# Reshaping a nanobody against an AMP-binding enzyme domain

A leucine sits near the end of a helix rich in glutamates, a greasy side chain in charged company. It belongs to our target, an AMP-binding enzyme C-terminal domain-containing protein from Eubacteriales, and the binder facing it is a nanobody. Every structure here is computed, and each swap's effect is inferred from the predicted interface rather than measured.

The target sequence: MSIDSTEIHSEVRELEEIISLIQGVSDVVVISVHQSSGDSLLRAFVETEENNGLNAQSIINYCLRKSTRKCAPVSVTFGKIPRTPSGKVARQVLLEQFAVS

The starting nanobody: QVQLVESGGGLVQAGGTLKLSCAASGSISIIDAMAWYRQAPGKQRELVASIRRDDTTDYADSVKGRFTISKDNAENTLYLRMNSLKPEDTAVYYCKAFITSYGDSRSYWGQGTQVTVSS

Computed backbone of the complex, before any changes:
């Protein structure tokens, strides 16, 4: 079954919105990674403030509590989000840097 | 590309009231969420209040019942009304917005406005 692209964009945006409001998060991007099974998985990349105490599981659990469809990213990776001078996410750099497939 | 400018800070006596504003301007398609943060000297920046696109609000326990977050979508402006101010509310208050442009989203921060509450 192919995944509705509109539904995936809505889920990505909702998760980015939710995560962006967590104390200690300075920026976030959520990407959809297509699986060989035909499904898509959501992976979050999070910039944090210094000494914030955040961990991946707490962010995932928060997403499960707050999201409309009880969805969450399957992974949360911490680090600097590569962006172009215009502010767009450099998605190829992000994928290469964090070895996401 | 997007600018957030806070205003309305200042010196106030304990028990007083202030209203902070944060105006967003520039290349804005959608403001997905906005929030107020504050940072007192020697402390980490903490979330004070947030408002989502659907007007769902959330507050830090320390400010519930005293502070009210609101927004004006037509003016892309965020507000924080702060009542019953206490000396521990003294901090630099920062506006944050999560904004979507052309299918990409990003967090933006203001420069901050100082709030000082004297005892």
């Amino acid at each position: 079954m192919s995944i509705d692209s509109t539904e995936i964009h809505s889920e990505v945006r909702e998760l980015e919105e939710i995560i962006s409001l967590i104390q200690g998060v300075s920026d976030v991007v959520v990407i959809s990674v297509h699986q060989s099974s035909g499904d898509s998985l959501l992976r979050a990349f999070v910039e944090t403030e210094e000494n914030n105490g955040l961990n991946a599981q707490s962010i995932i659990n928060y997403c499960l509590r707050k999201s409309t469809r009880k969805c969450a990213p399957v992974s949360v990776t911490f680090g600097k989000i590569p962006r172009t001078p215009s502010g767009k996410v450099a998605r190829q750099v992000l994928l290469e840097q964090f070895a996401v497939s | 590309q997007v600018q957030l400018v806070e205003s309305g800070g200042g010196l106030v006596q304990a028990g007083g009231t202030l209203k902070l504003s944060c105006a967003a301007s520039g290349s804005i398609s959608i403001i997905d969420a906005m929030a107020w943060y504050r940072q007192a000297p020697g402390k980490q920046r903490e979330l004070v209040a947030s408002i989502r696109r659907d007007d769902t609000t959330d507050y830090a326990d320390s400010v519930k019942g005293r502070f009210t977050i609101s927004k004006d979508n037509a003016e892309n402006t965020l507000y924080l009304r702060m009542n019953s101010l206490k000396p521990e509310d003294t901090a630099v208050y920062y506006c944050k917005a999560f904004i979507t442009s052309y299918g990409d989203s990003r967090s933006y921060w203001g420069q901050g406005t100082q709030v000082t509450v004297s005892s």

Numbering runs sequentially along each chain, without an antibody scheme. That leucine is the target's Leu21, and the nanobody meets it and the surrounding helix with its three binding loops, CDR1, CDR2 and CDR3. CDR3 also reaches a target strand at Ser26 and Asp27 and a target loop around Arg83. Every swap is made in the nanobody and compared with the baseline, the best design so far.

1. What happens with glycine in place of Ser50 and isoleucine in place of Phe98? The result is a predicted loss. In the baseline, Ser50 in CDR2 rests against the target's Leu21, while Phe98 in CDR3 lies across its Glu16, Glu17, Ser20 and Val28. Both swaps remove material from the interface, but the variant has no reliable pose to show which matters.

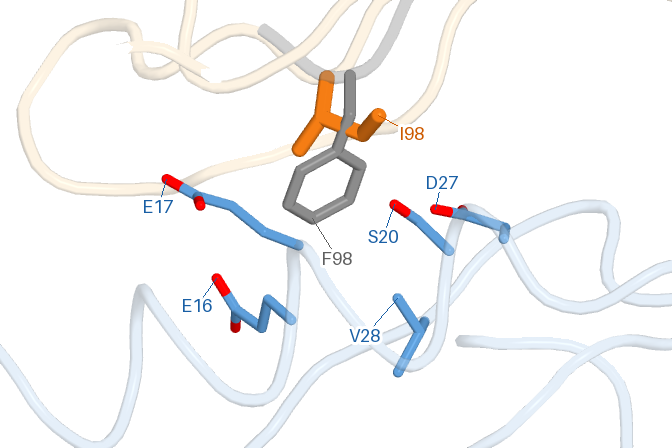
Isoleucine in place of Phe98 near Glu16, Glu17, Ser20 and Val28, with the old side chain gray, the new one orange and the target's residues blue. These views use one predicted model apiece and draw its polar contacts as dashes; some don't hold up in repeat predictions, and the text doesn't count them.

2. How does glutamine in place of Arg106 fare on its own? It brings a predicted loss. This CDR3 arginine leans on the target's Arg83, putting positive charges side by side. A neutral amide should ease that repulsion, so the contacts do not explain the result, and the variant's placement is too uncertain to read.

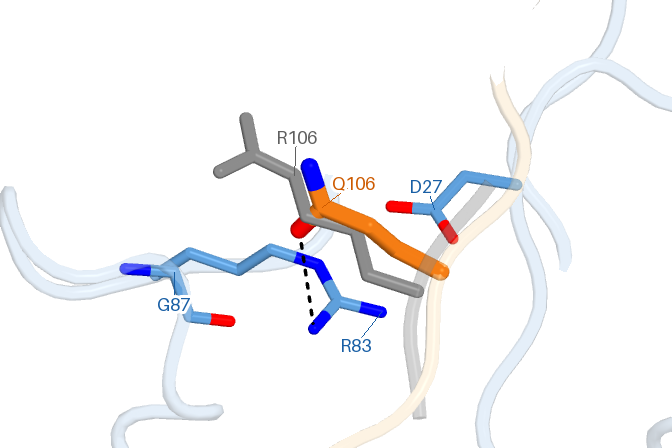
Glutamine in place of Arg106, with the target's Asp27, Arg83 and Gly87.

3. What about asparagine in place of Arg52, with glycine in place of Arg106? The predicted loss is large. Arg52 in CDR2 forms salt bridges with the target's Glu14 and Glu17 and touches Leu21. Asparagine has neither its charge nor its reach, and glycine leaves no side chain to meet the target's Arg83. Either could be costly, and no trustworthy pose emerges.

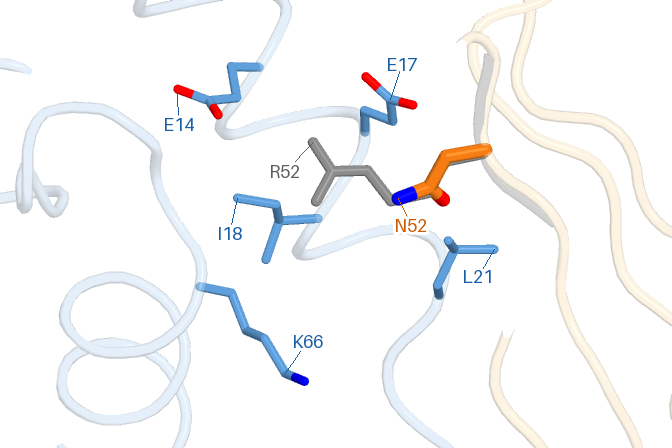
Asparagine in place of Arg52, laid onto the earlier design's pose, with the target's Glu14, Glu17, Ile18, Leu21 and Lys66.

4. What comes of glutamate in place of Arg53 and asparagine in place of Phe98? The prediction is essentially unchanged, so the baseline stays. Glu53 in CDR2 ends a like-charge encounter with the target's Arg13 and keeps the backbone hydrogen bond to Glu17. Asn98 retains only Ser20 among the ring's target neighbors, and the nanobody's Ser107 loses a hydrogen bond to Asp27. A benefit and a cost may be cancelling.

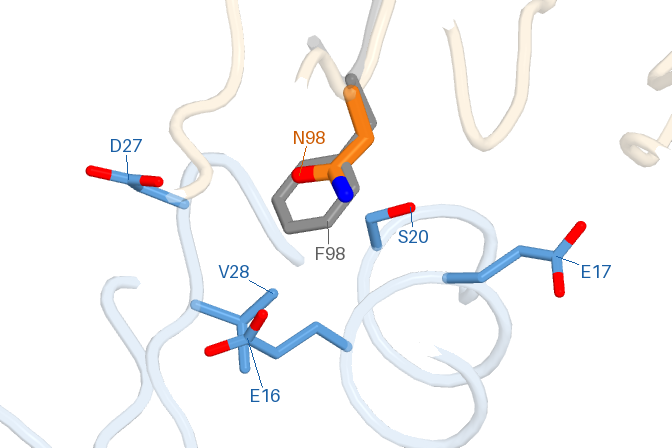
Asparagine in place of Phe98, with the target's Glu16, Glu17, Ser20, Asp27 and Val28.

5. How does the interface respond to arginine in place of Lys96? With a large predicted loss. Lys96, at the base of CDR3, donates hydrogen bonds to the target's backbone at Ser20 and Val25. Arginine keeps the charge, yet the variant cannot be placed with confidence. The likely lesson is that these backbone oxygens suit lysine's particular length and compact charged tip.

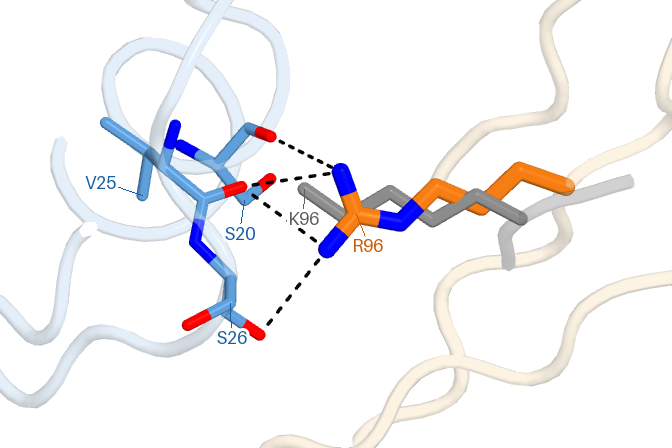
Arginine in place of Lys96, with the target's Ser20, Val25 and Ser26.

6. What do valine in place of Ile30 and glutamate in place of Met34 do? They leave the prediction about level and are not kept. Both sit in CDR1, where position 30 only grazes the target's Arg13 and position 34 its Leu21, before and after. Elsewhere, the nanobody's Arg45 and Asp104 pick up hydrogen bonds to Gln23 and Val89 on the target, to no clear benefit.

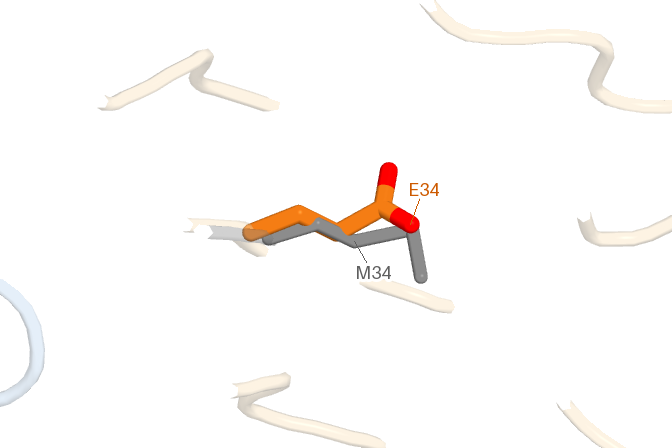
Glutamate in place of Met34, with no target residue close enough to be drawn.

7. And isoleucine in place of Ser50, together with leucine in place of Lys96? This pair gives a large predicted loss. Leucine cannot make the lysine's hydrogen bonds to the target's Ser20 and Val25, and isoleucine adds bulk where serine already meets Leu21. With no dependable pose, the blame cannot be divided.

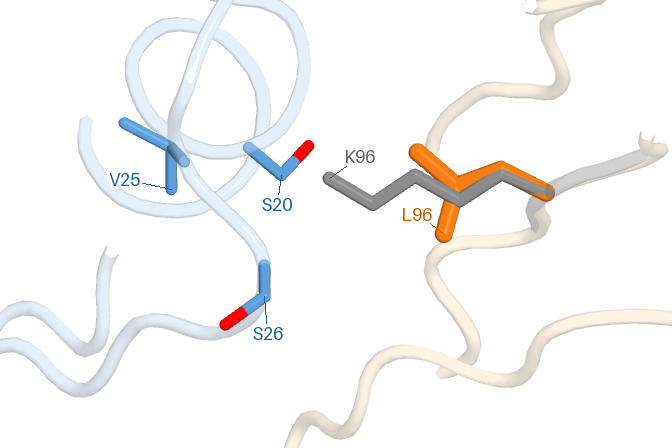
Leucine in place of Lys96, laid onto the earlier design's pose, with the target's Ser20, Val25 and Ser26.

8. What does leucine in place of Ser107 bring? A predicted gain, and the variant becomes the baseline. The CDR3 serine hydrogen-bonds to the target's Ser26 and Asp27. Leucine gives up those bonds and spreads over Ser20, Val25, Ser26 and Asp27, while the nanobody's Arg52 gains contact with Ile18. Covering the patch between helix and strand seems to be worth more, even though the nanobody's Arg45 loses its salt bridge to Glu49 and its Ser105 loses a hydrogen bond to Glu16.

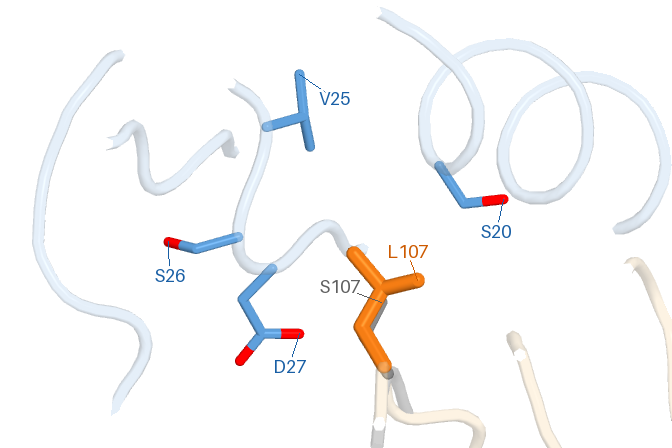
Leucine in place of Ser107, with the target's Ser20, Val25, Ser26 and Asp27.

9. What is the effect of threonine in place of Asp58? The swap registers as a predicted loss. In the baseline, this CDR2 aspartate forms a salt bridge with the target's Lys66. Neutral threonine hardly reaches the lysine, and the nanobody's Arg52 also slips off Leu21. The charge pair probably helps hold this side of CDR2 in position.

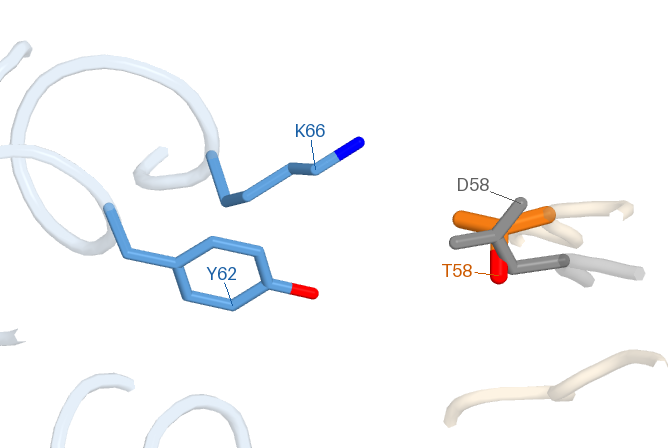
Threonine in place of Asp58, with the target's Tyr62 and Lys66.

10. How do asparagine in place of Asp32 and leucine in place of Phe98 perform? They yield a predicted gain, and both join the baseline. Asp32 in CDR1 only brushes the target's Arg13 and Glu17, whereas Asn32 settles against Glu17, plausibly because it carries no opposing negative charge. Leu98 lets go of Val28 but still covers the target's Glu16, Glu17 and Ser20. The nanobody's Arg45 regains its bridge to Glu49, and its Asp104 bonds to the Val89 backbone, although its Leu47 loses a bond to Gln23. The credit belongs to the pair.

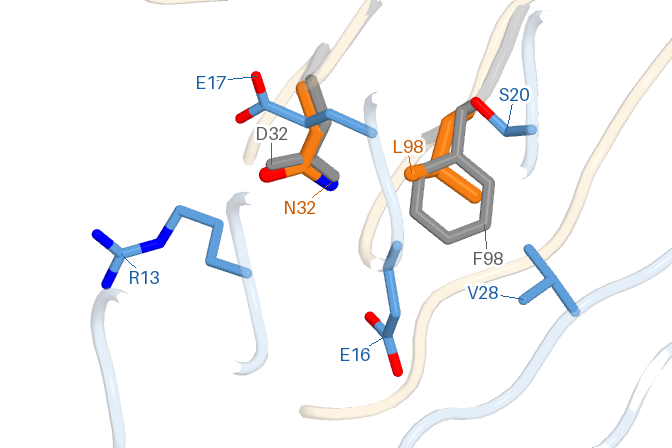
Leucine in place of Phe98 and asparagine in place of Asp32, with the target's Arg13, Glu16, Glu17, Ser20 and Val28.

11. What follows from serine in place of Arg53 and glutamine in place of Arg106? A predicted gain follows, and both are carried forward. The arginines sit near the target's Arg13 and Arg83 respectively, so both swaps remove a like-charge pairing. Ser53 hydrogen-bonds to Glu17 through backbone and side chain, and Gln106 stays against Arg83. The nanobody's Gln1 and Ser105 gain bonds to Ser86 and Glu16, while its Arg52 loses the bridge to Glu17. The same glutamine was a predicted loss in trial 2, so either serine drives this result or the altered surroundings now suit glutamine.

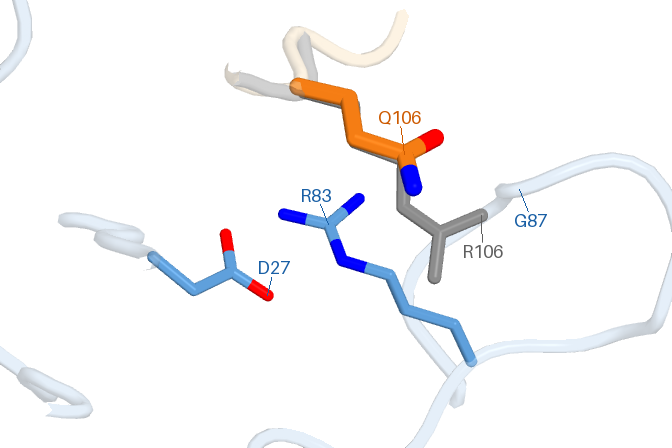
Glutamine in place of Arg106, with the target's Asp27, Arg83 and Gly87.

12. Where do tryptophan in place of Ser50 and methionine in place of Gln106 lead? To a large predicted loss. Trp50 still touches the target's Leu21 but finds no new partner for its large ring, and Met106 shifts from Arg83 to Gly87. The nanobody's Gln1 and Arg45 lose contacts with Ser86 and Gln23, though its Arg52 recovers the Glu17 bridge. Crowding at position 50 is one possible cause.

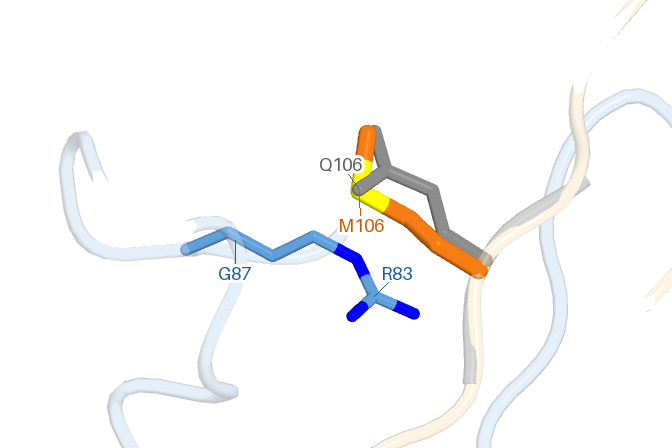
Methionine in place of Gln106, with the target's Arg83 and Gly87.

13. What about tyrosine in place of Asn32 and lysine in place of Asp104? Together they produce a large predicted loss. Tyr32 reaches the target's Arg13 as well as Glu17. In CDR3, Asp104 lies against the target's Lys88 and Val89 and bonds to the Val89 backbone. Lysine trades that bond for one to Ser86 and brings positive charge beside Lys88. The nanobody's Gln1, Ser105 and Gln106 all lose contacts, suggesting a wider disturbance.

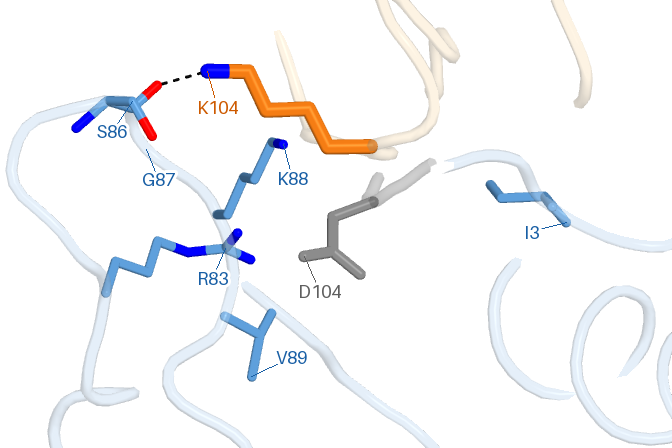
Lysine in place of Asp104, with the target's Arg83, Ser86, Gly87, Lys88 and Val89.

14. How does valine in place of Leu107 compare? It comes out as a predicted loss. Leucine covers the target's Ser20, Val25 and Ser26, while the shorter valine meets only Ser26 and Asp27. Like the original serine, it stays by the strand, so reaching across to the helix appears to be leucine's advantage.

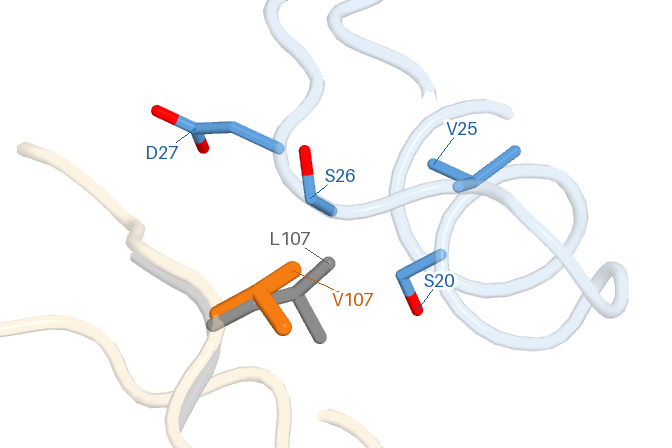
Valine in place of Leu107, with the target's Ser20, Val25, Ser26 and Asp27.

15. What does isoleucine in place of Ser50 do alone? It causes a large predicted loss. Both side chains touch the target's Leu21, and a hydrophobic partner might seem a natural match. Yet the nanobody's Arg52 loses its salt bridge to Glu14, and its Gln1 and Arg45 lose contacts with Ser86 and Gln23. The space probably fits serine closely, with extra bulk nudging the whole binder aside.

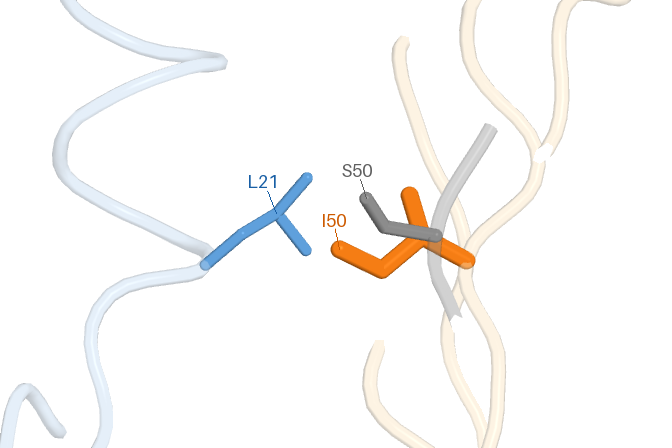
Isoleucine in place of Ser50, with the target's Leu21.

16. What happens with lysine in place of Asn32 and histidine in place of Leu98? The pair shows a predicted loss. Lys32 stays against the target's Glu17 and adds a salt bridge to Glu16, while His98 keeps Glu16 and Ser20 but leaves Glu17. The nanobody's Ser105 loses its own bond to Glu16, and its Gln1 comes off Ser86. The new bridge may simply displace an existing interaction.

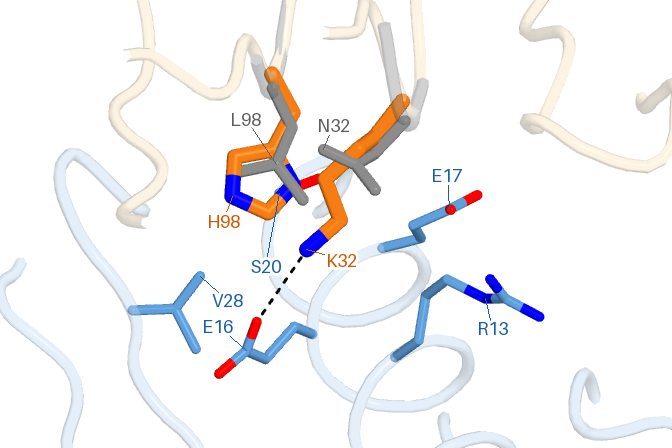
Histidine in place of Leu98 and lysine in place of Asn32, with the target's Arg13, Glu16, Glu17, Ser20 and Val28.

17. How does tyrosine in place of Asn32 fare alongside asparagine in place of Asp104? The outcome is a large predicted loss. Tyr32 again spans the target's Arg13 and Glu17. Asn104 has nearly aspartate's shape, yet moves to Gly87 and Lys88 and drops the Val89 bond, while the nanobody's Gln1, Arg45 and Ser105 lose polar contacts. The missing negative charge may matter, but the tyrosine, shared with trial 13, is equally suspect.

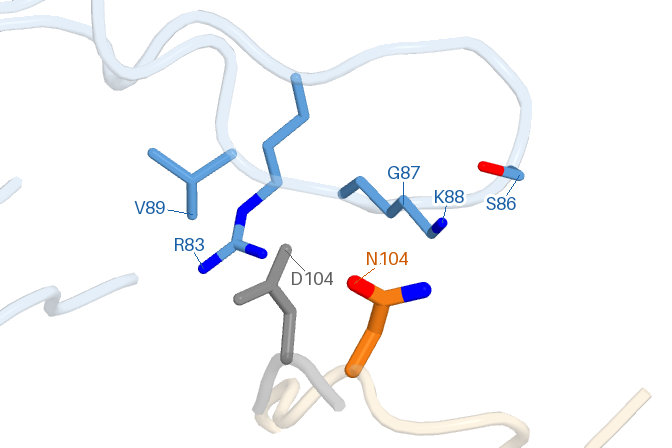
Asparagine in place of Asp104, with the target's Arg83, Ser86, Gly87, Lys88 and Val89.

18. What do phenylalanine in place of Leu98 and tyrosine in place of Asp104 deliver? A predicted loss. Phe98 recovers its contact with the target's Val28, while Tyr104 lies against Gly87 and Lys88 without bonding to Val89. The nanobody's Lys96 gains a bond to the Ile22 backbone, but its Gln1 and Ser105 lose theirs to Ser86 and Glu16. Every replacement of Asp104 forfeits the Val89 bond, which points toward aspartate, though none is tested alone.

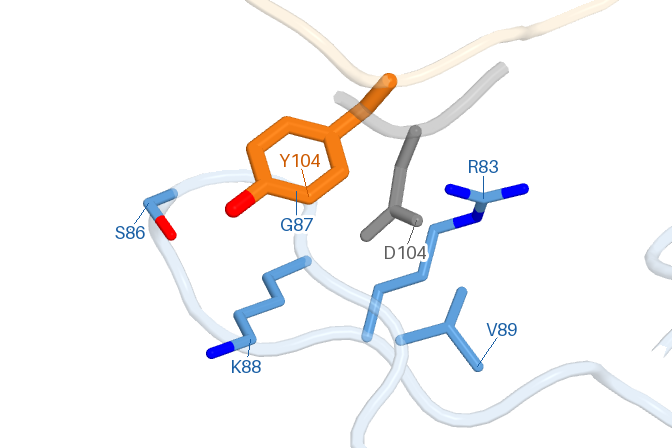
Tyrosine in place of Asp104, with the target's Arg83, Ser86, Gly87, Lys88 and Val89.

The best design overall is the baseline from trial 11, carrying Asn32, Ser53, Leu98, Gln106 and Leu107. It represents a large predicted gain over the start, and its interface is modelled with confidence.

The final nanobody: QVQLVESGGGLVQAGGTLKLSCAASGSISIINAMAWYRQAPGKQRELVASIRSDDTTDYADSVKGRFTISKDNAENTLYLRMNSLKPEDTAVYYCKALITSYGDSQLYWGQGTQVTVSS

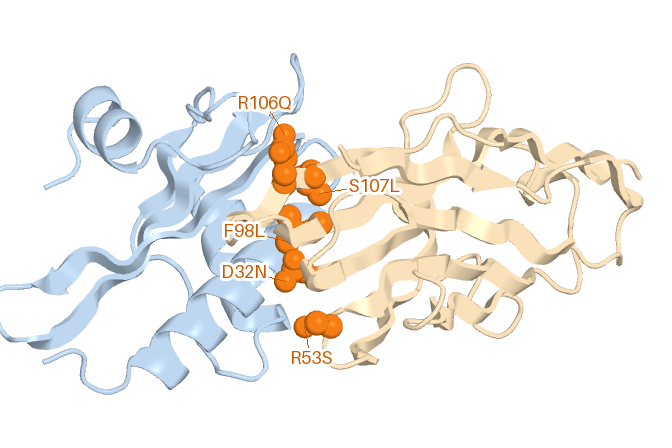
The whole final complex, with the target pale blue, the binder pale orange and the side chains that differ from the start as orange spheres.

So what does this target want from a binder? The clearest preferences come from single swaps. The predictions favor lysine at binder position 96 for the target's backbone at Ser20 and Val25, a small serine at 50 against Leu21, aspartate at 58 opposite Lys66, and leucine at 107, long enough to span helix and strand.

Paired swaps give softer guidance. The predictions lean toward arginine at 52 beside the target's Glu14, aspartate at 104 by Lys88 and Val89, and leucine at 98 across the helix. They also favor the combination of neutral polar side chains at 32 and 53 around Glu17, with glutamine at 106 beside Arg83, though that last choice depends on its company.

What they disfavor is bulk at position 50, a shorter side chain at 107, loss of the charge at 58, and even the mild-looking change to arginine at 96. Tyrosine at 32 and replacements for Asp104 also warrant caution, since they appear only in variants with a predicted loss.